Researcher: A lone tryptophan lies among the many charged residues of this site on antitoxin HicB, from Maricaulaceae. The candidates are variants of a 78-residue minibinder.

Target sequence: MDNAEFTVFAYPVRLHKDEDGRSWVECRDLPELATDGADEGEALAEASDALDLVIRDRLRRGEAVPDPSSRQPGENLVCPDHVTAYRVVLARWVAATGRGAQSQLARRLGKGETHVRRLLAPNGGASVKSFVEALGAIGYAAAPSLAVMRRG

Starting binder: SEFERELRRLRRRNPGYAKIVLRDLGFGGIDPNSLSPREQKALLEEYLKRNPDSDLARFMLKNAEKAIRVEEEERRRQ

Folding the sequences together gives this model.
Amino acid sequence: MDNAEFTVFAYPVRLHKDEDGRSWVECRDLPELATDGADEGEALAEASDALDLVIRDRLRRGEAVPDPSSRQPGENLVCPDHVTAYRVVLARWVAATGRGAQSQLARRLGKGETHVRRLLAPNGGASVKSFVEALGAIGYAAAPSLAVMRRG
Amino acid sequence: SEFERELRRLRRRNPGYAKIVLRDLGFGGIDPNSLSPREQKALLEEYLKRNPDSDLARFMLKNAEKAIRVEEEERRRQ
């Protein structure tokens, strides 16, 4: 556990204003992410949804999902859904472990391989609890946010 | 016009992923910005036959269909 890495899946995006006054976004880490909105708030909300879709599509295609870069001045941070971030971590472990990884994880969890396949499927329905258990079985501690804040 | 601005916005949202779709279908030399909304729809429909679990491609197909409807509305007003 010495020097354990701490990864926050918050990706920097840069907002731009077009000639019509709308805001559009780009993401240095995931160039296929491109979306816009009527204002900055809408553009950032759309960027969070688009980020989630882009990451899930990389997982589907078996392409690497990079860690977020450090934020630069003028950039905003956006996050995918918690479950999508957990899937990235599990997918990396499966790739690093290689042949038999899914069977091994199923054994550690006391579950069937169908359960593990659902966790790894980018569109799979699985609870945060299921992901926390799976991450724990491969040596990770998930840190989901416990804070809520009233808007306004 | 307002319709021309909306079409530009819809097209802007597609180009990054269109490169990936074109590459995967074997058309990596085609400029995604050269594709009309109808061409984008046809491309995404073919991609989805091979990749039925791509939520991103489905999202992009909805955008192309919206752009087609905007073009059809503009033609009817002229």
């Amino acid at each position: 556990m010495d020097n354990a890495e701490f990864t926050v899946f918050a990706y920097p995006v840069r907002l731009h204003k077009d000639e019509d006054g709308r805001s559009w976004v780009e993401c240095r880490d995931l160039p296929e992410l491109a979306t816009d909105g009527a204002d900055e708030g809408e553009a950032l909300a759309e960027a969070s949804d688009a980020l989630d879709l882009v990451i899930r599509d990389r997982l589907r295609r078996g392409e690497a999902v990079p860690d977020p870069s450090s934020r630069q001045p003028g950039e905003n941070l956006v996050c995918p859904d918690h479950v999508t971030a957990y899937r990235v971590v599990l997918a990396r472990w499966v790739a690093a472990t290689g042949r038999g990884a899914q069977s091994q994880l199923a054994r550690r969890l006391g579950k069937g391989e169908t359960h593990v396949r659902r966790l790894l499927a980018p569109n799979g329905g699985a609870s945060v609890k299921s992901f926390v258990e799976a991450l724990g079985a491969i040596g990770y501690a998930a840190a989901p946010s416990l804070a809520v804040m009233r808007r306004g | 016009s307002e319709f021309e601005r909306e079409l530009r916005r819809l097209r802007r949202r597609n180009p990054g992923y269109a490169k990936i779709v074109l590459r995967d279908l074997g058309f990596g030399g085609i400029d995604p910005n050269s594709l009309s909304p109808r061409e984008q729809k046809a491309l995404l429909e073919e991609y989805l036959k091979r990749n039925p679990d791509s939520d991103l491609a489905r999202f992009m197909l909805k955008n192309a269909e919206k752009a087609i409807r905007v073009e059809e509305e503009e033609r009817r007003r002229q």

What is the evidence on each mutation?

Modeller: Structures and outcomes alike are computer predictions, with nothing measured in a lab. Each candidate mutates the best binder so far, the baseline, and is compared with it.

Researcher: What does Arg8Lys + Phe59Leu do?

Modeller: It ranks worse. In the baseline, Arg8 on the first helix pairs with target Asp20, and Phe59 on the third rests against target Leu53. Charge and hydrophobicity are conserved, yet no reliable pose emerges, and either mutation could be responsible.

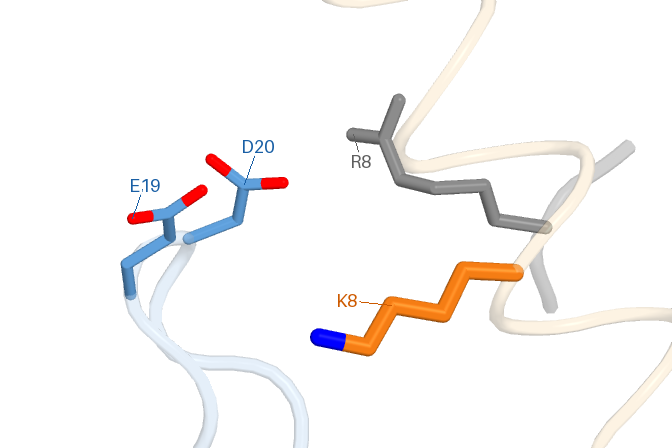
Arg8Lys near target Glu19 and Asp20, with the old side chain gray, the new one orange and target residues blue. Throughout, dashed lines are the polar contacts of just the one model drawn; the text counts only contacts that most of the models share.

Researcher: And Tyr17Glu?

Modeller: Predicted affinity falls sharply, and the placement becomes uncertain. Binder Tyr17, on the first helix, hydrogen-bonds to target Asp57 and lies against it. Glutamate probably puts a repelling charge there, besides removing the ring.

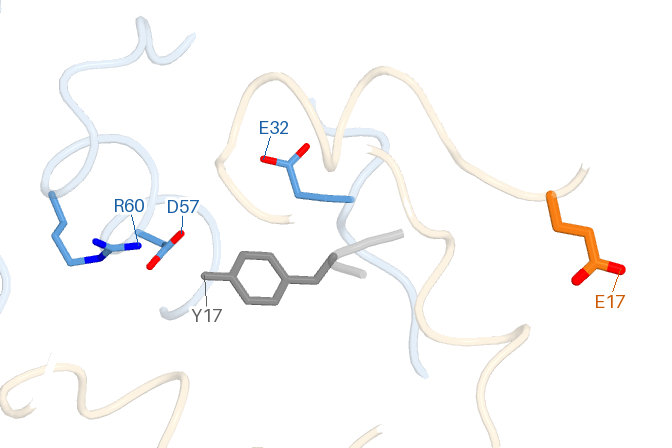
Tyr17Glu overlaid on the baseline pose, with target Glu32, Asp57 and Arg60.

Researcher: How about Arg9Ser + Leu56Asn?

Modeller: That is predicted to bind far more weakly, with no dependable pose. Binder Arg9 forms a salt bridge with target Asp20, while binder Leu56 covers target Leu53, Val54 and Asp57. Small polar replacements plausibly sacrifice both charge pairing and hydrophobic packing.

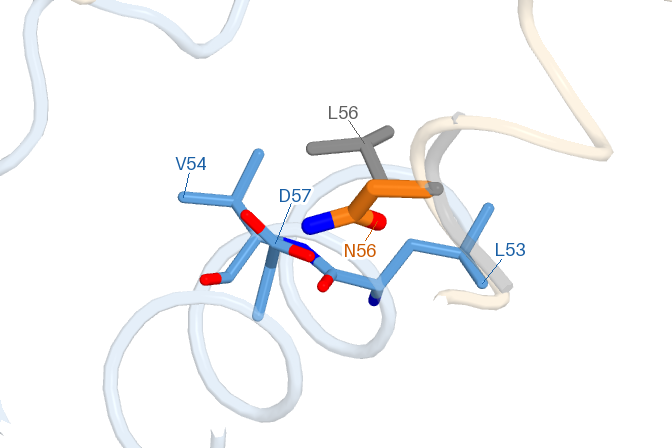
Leu56Asn overlaid on the baseline pose, with target Leu53, Val54 and Asp57.

Researcher: Asp55Glu?

Modeller: It ranks worse, without a clear docking position. Binder Asp55, on the third helix, pairs with target Arg56. Glutamate keeps the charge, so its extra length may be the difficulty.

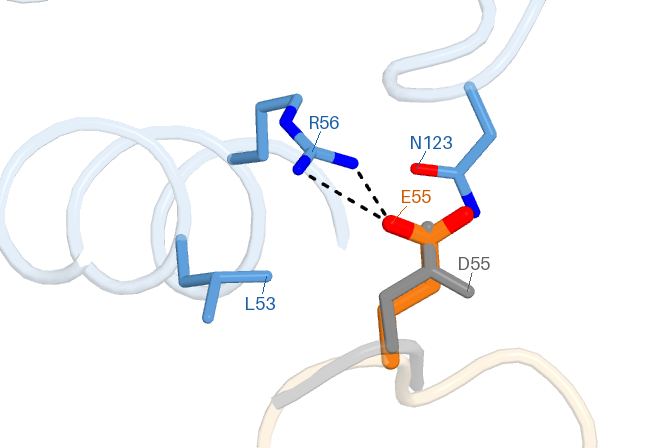
Asp55Glu beside target Leu53, Arg56 and Asn123.

Researcher: What about Ile20Leu + Asn51Asp?

Modeller: Predicted affinity drops steeply. Binder Ile20 leans on target Arg61, and the binder's loop residue Asn51 hydrogen-bonds to target Arg60. Aspartate might seem suited to arginine, but the pose is unresolved and the two effects cannot be separated.

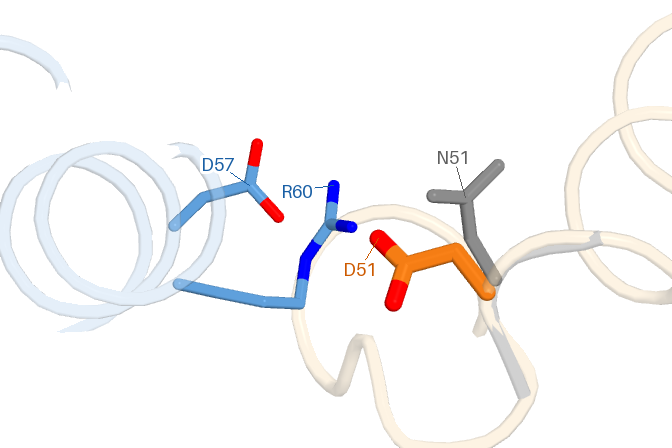
Asn51Asp overlaid on the baseline pose, with target Asp57 and Arg60.

Researcher: And Arg23Ile + Ser54Glu?

Modeller: This candidate ranks far worse and has no trustworthy pose. Binder Arg23 sits near the like-charged target Arg61, and binder Ser54 hydrogen-bonds to target Asp57. Any relief from removing the arginine may be outweighed by forcing glutamate against that aspartate.

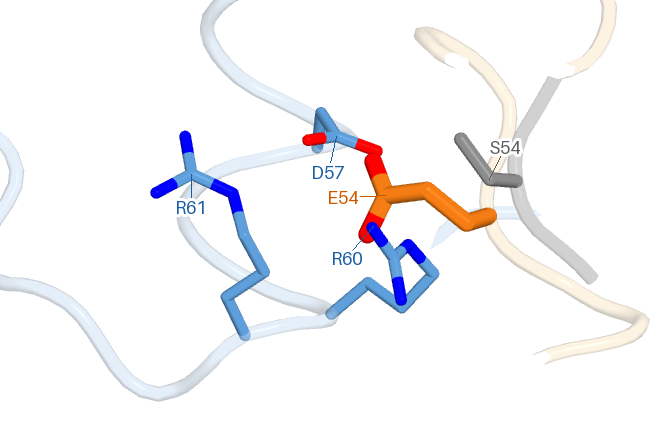
Ser54Glu overlaid on the baseline pose, with target Asp57, Arg60 and Arg61.

Researcher: What does Leu56Phe do?

Modeller: It is predicted to bind much more weakly. Leucine fits against target Leu53, Val54 and Asp57, whereas phenylalanine yields no settled complex. Hydrophobicity alone appears insufficient here.

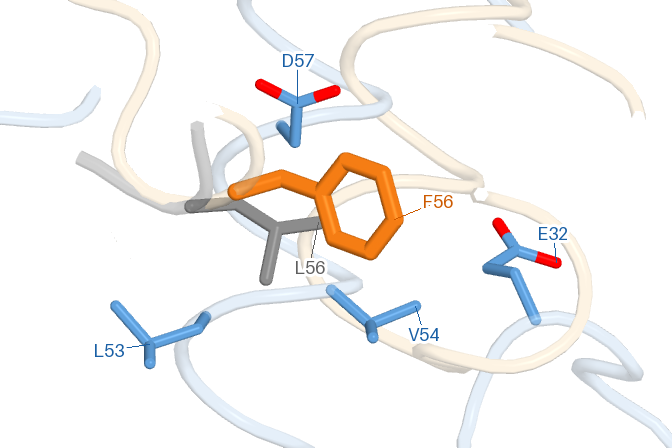
Leu56Phe overlaid on the baseline pose, with target Glu32, Leu53, Val54 and Asp57.

Researcher: And Tyr17Phe + Leu56Tyr?

Modeller: Predicted affinity rises, making this the baseline. Binder Tyr56 retains leucine's packing, reaches target Glu32, and hydrogen-bonds to the target backbone at Glu32 and Ala34, which a phenylalanine side chain cannot do. Binder Phe17 gives up the hydrogen bond to target Asp57 and only grazes the surface, while binder Met60 meets target Ala34. Either mutation could supply the gain.

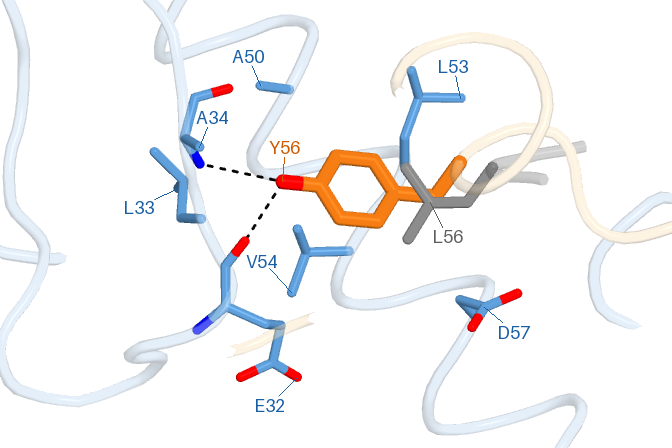
Leu56Tyr among target Glu32, Leu33, Ala34, Leu53, Val54 and Asp57.

Researcher: Pro15Glu?

Modeller: It ranks better and is carried forward. Neither residue steadily touches the target. Binder Arg13 approaches target Arg22 and binder Met60 leaves target Ala34, which hardly explains the gain. Replacing proline may favor the first helix.

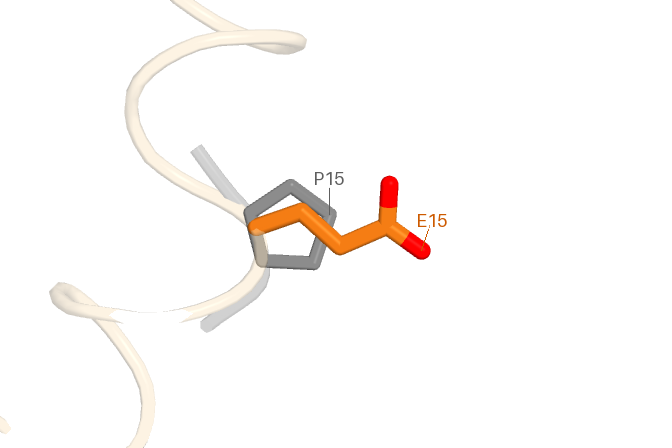
Pro15Glu, with no target residue near enough to draw.

Researcher: How does Arg9Ile fare?

Modeller: Predicted affinity falls a long way. In this baseline, binder Arg9 bridges target Asp18 and Asp20 despite lying against target Arg22. Isoleucine merely brushes target Asp18 and Asp36, and binder Arg8 loses its pairing with target Glu19. This acidic patch seems to need a long, positive side chain.

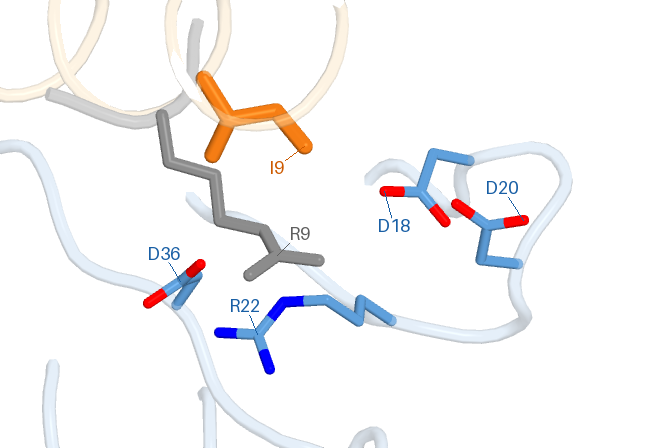
Arg9Ile near target Asp18, Asp20, Arg22 and Asp36.

Researcher: What about reverting with Tyr56Leu?

Modeller: The ranking is essentially unchanged, so Tyr56 stays. Leucine lacks the backbone hydrogen bonds but still touches target Val54 and Asp57, and binder Phe17 settles against Asp57. Those bonds therefore look dispensable here, hinting that Phe17 contributed to the earlier gain.

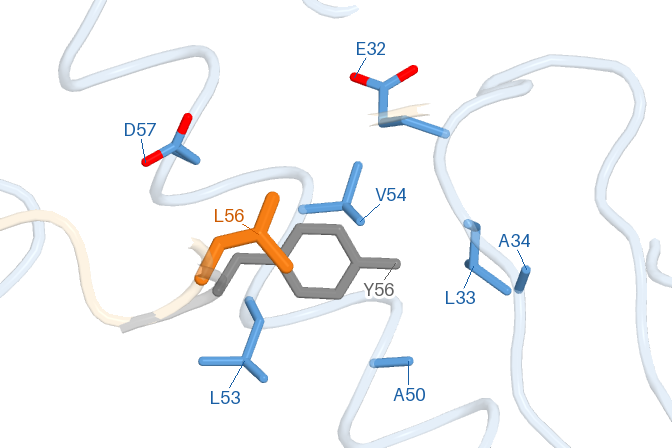
Tyr56Leu among target Glu32, Leu33, Ala34, Leu53, Val54 and Asp57.

Researcher: Asp53Lys + Asp55Gly?

Modeller: That ranks far worse, leaving no credible pose. The binder's loop residue Asp53 lies against target Arg60 and makes a backbone hydrogen bond with target Asn123, while binder Asp55 pairs with target Arg56. Lysine likely repels these arginines, and glycine removes a salt bridge and may loosen the helix.

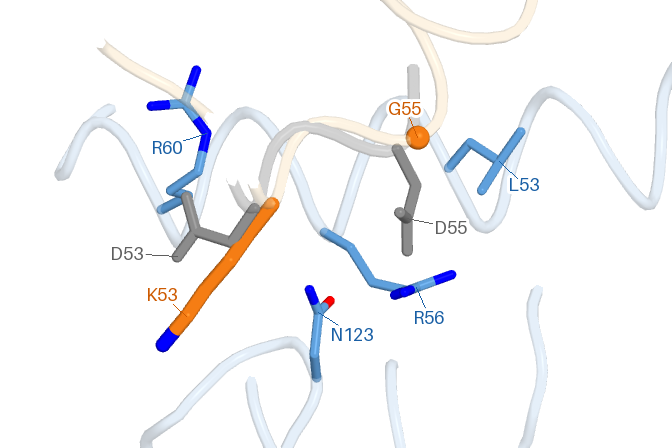
Asp53Lys + Asp55Gly overlaid on the baseline pose, with target Leu53, Arg56, Arg60 and Asn123.

Researcher: And Arg9Trp + Phe59Tyr?

Modeller: Weaker binding is predicted. Binder Trp9 spreads over target Asp18, Arg22, Trp24 and Asp36, but arginine's salt bridges disappear, as does binder Arg8's. Binder Tyr59 stays on target Leu53 and adds a hydrogen bond to target Thr35. The new contacts apparently cannot replace the charge pairs, though neither mutation is isolated.

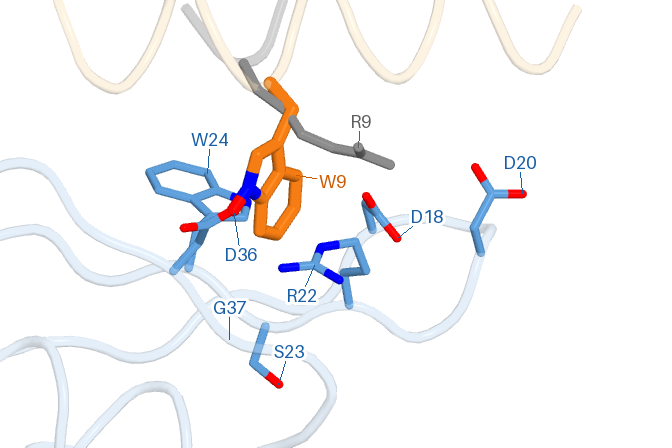
Arg9Trp near target Asp18, Asp20, Arg22, Trp24 and Asp36.

Researcher: Phe17Leu + Tyr47Trp?

Modeller: Predicted affinity plunges, and no pose is convincing. Binder Phe17 makes only light contact, while Tyr47, on the binder's second helix, hydrogen-bonds to target Arg60. Tryptophan lacks the hydroxyl and is bulkier, but losing the ring at 17 could matter too.

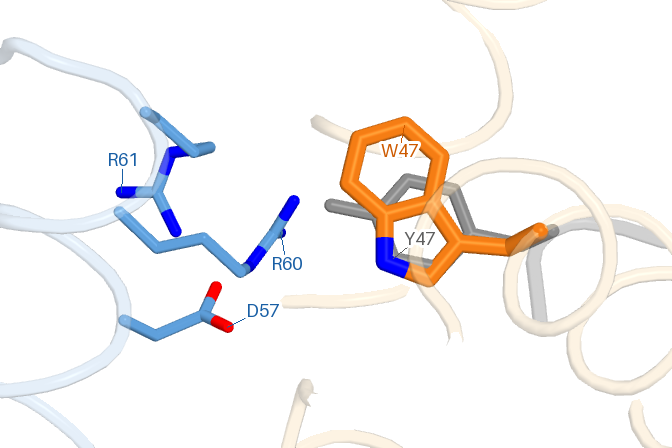
Tyr47Trp overlaid on the baseline pose, with target Asp57, Arg60 and Arg61.

Researcher: What does Ala18Ser + Phe59Lys do?

Modeller: It is predicted to bind more tightly and becomes the baseline. Binder position 18 has no steady contact either way. Lys59 trades packing on target Leu53 for a salt bridge with target Glu46, a plausible but unisolated source of the gain. Binder Arg9 also reaches target Asp36, and binder Phe17 meets target Glu32 and Asp57 as binder Tyr56 leaves Asp57.

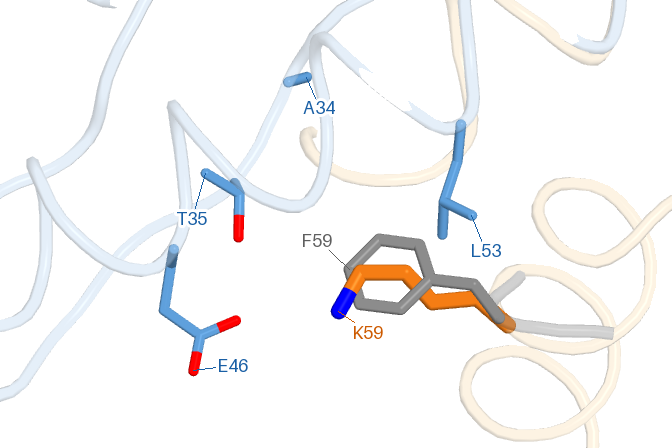
Phe59Lys near target Ala34, Thr35, Glu46 and Leu53.

Researcher: And Asn51Trp + Asp55Leu?

Modeller: It ranks much worse. Binder Trp51 still lies against target Arg60 but loses asparagine's hydrogen bond. Binder Leu55 touches target Leu53 and Asn123 instead of pairing with target Arg56. Binder Tyr47 and Ser54 add packing against Arg60, but these arginines seem to prefer polar partners.

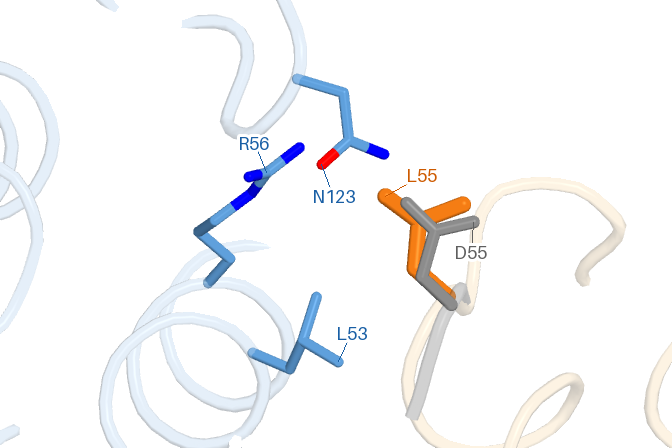
Asp55Leu beside target Leu53, Arg56 and Asn123.

Researcher: Which design is best overall?

Modeller: The one carrying Pro15Glu + Tyr17Phe + Ala18Ser + Leu56Tyr + Phe59Lys. It ranks far better than the start, with a confidently predicted interface.

Final binder: SEFERELRRLRRRNEGFSKIVLRDLGFGGIDPNSLSPREQKALLEEYLKRNPDSDYARKMLKNAEKAIRVEEEERRRQ

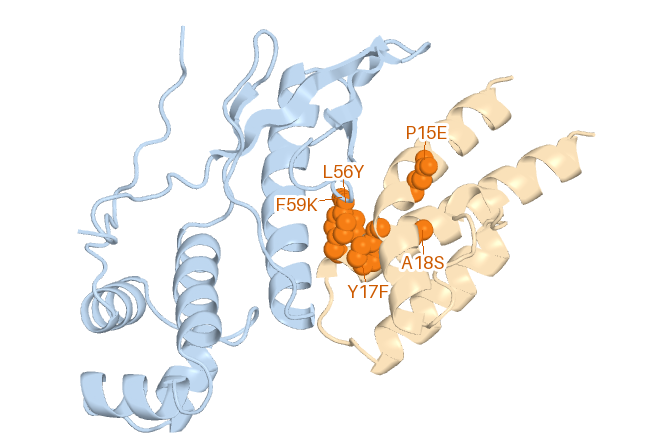
The final complex, with the target pale blue, the binder pale orange and side chains differing from the start as orange spheres.

Researcher: What does this target want from a binder?

Modeller: The predictions favor complementary charges around a small hydrophobic patch. Binder arginines at 5, 8, 12, 13 and especially 9 face target Asp18, Glu19, Asp20 and Asp36. Binder Tyr47, Asn51 and Asp53 give target Arg60 polar partners, and short Asp55 pairs with target Arg56, while binder Ser54 hydrogen-bonds to target Asp57.

The favored binder also has tyrosine or leucine at 56 over target Val54, phenylalanine at 17, glutamate rather than proline at 15, and lysine at 59 toward target Glu46, though several of these preferences rest on paired mutations. The predictions discourage acids facing target Asp57, phenylalanine at binder position 56, and trading the charge pairs at binder positions 9 and 55 for hydrophobic bulk.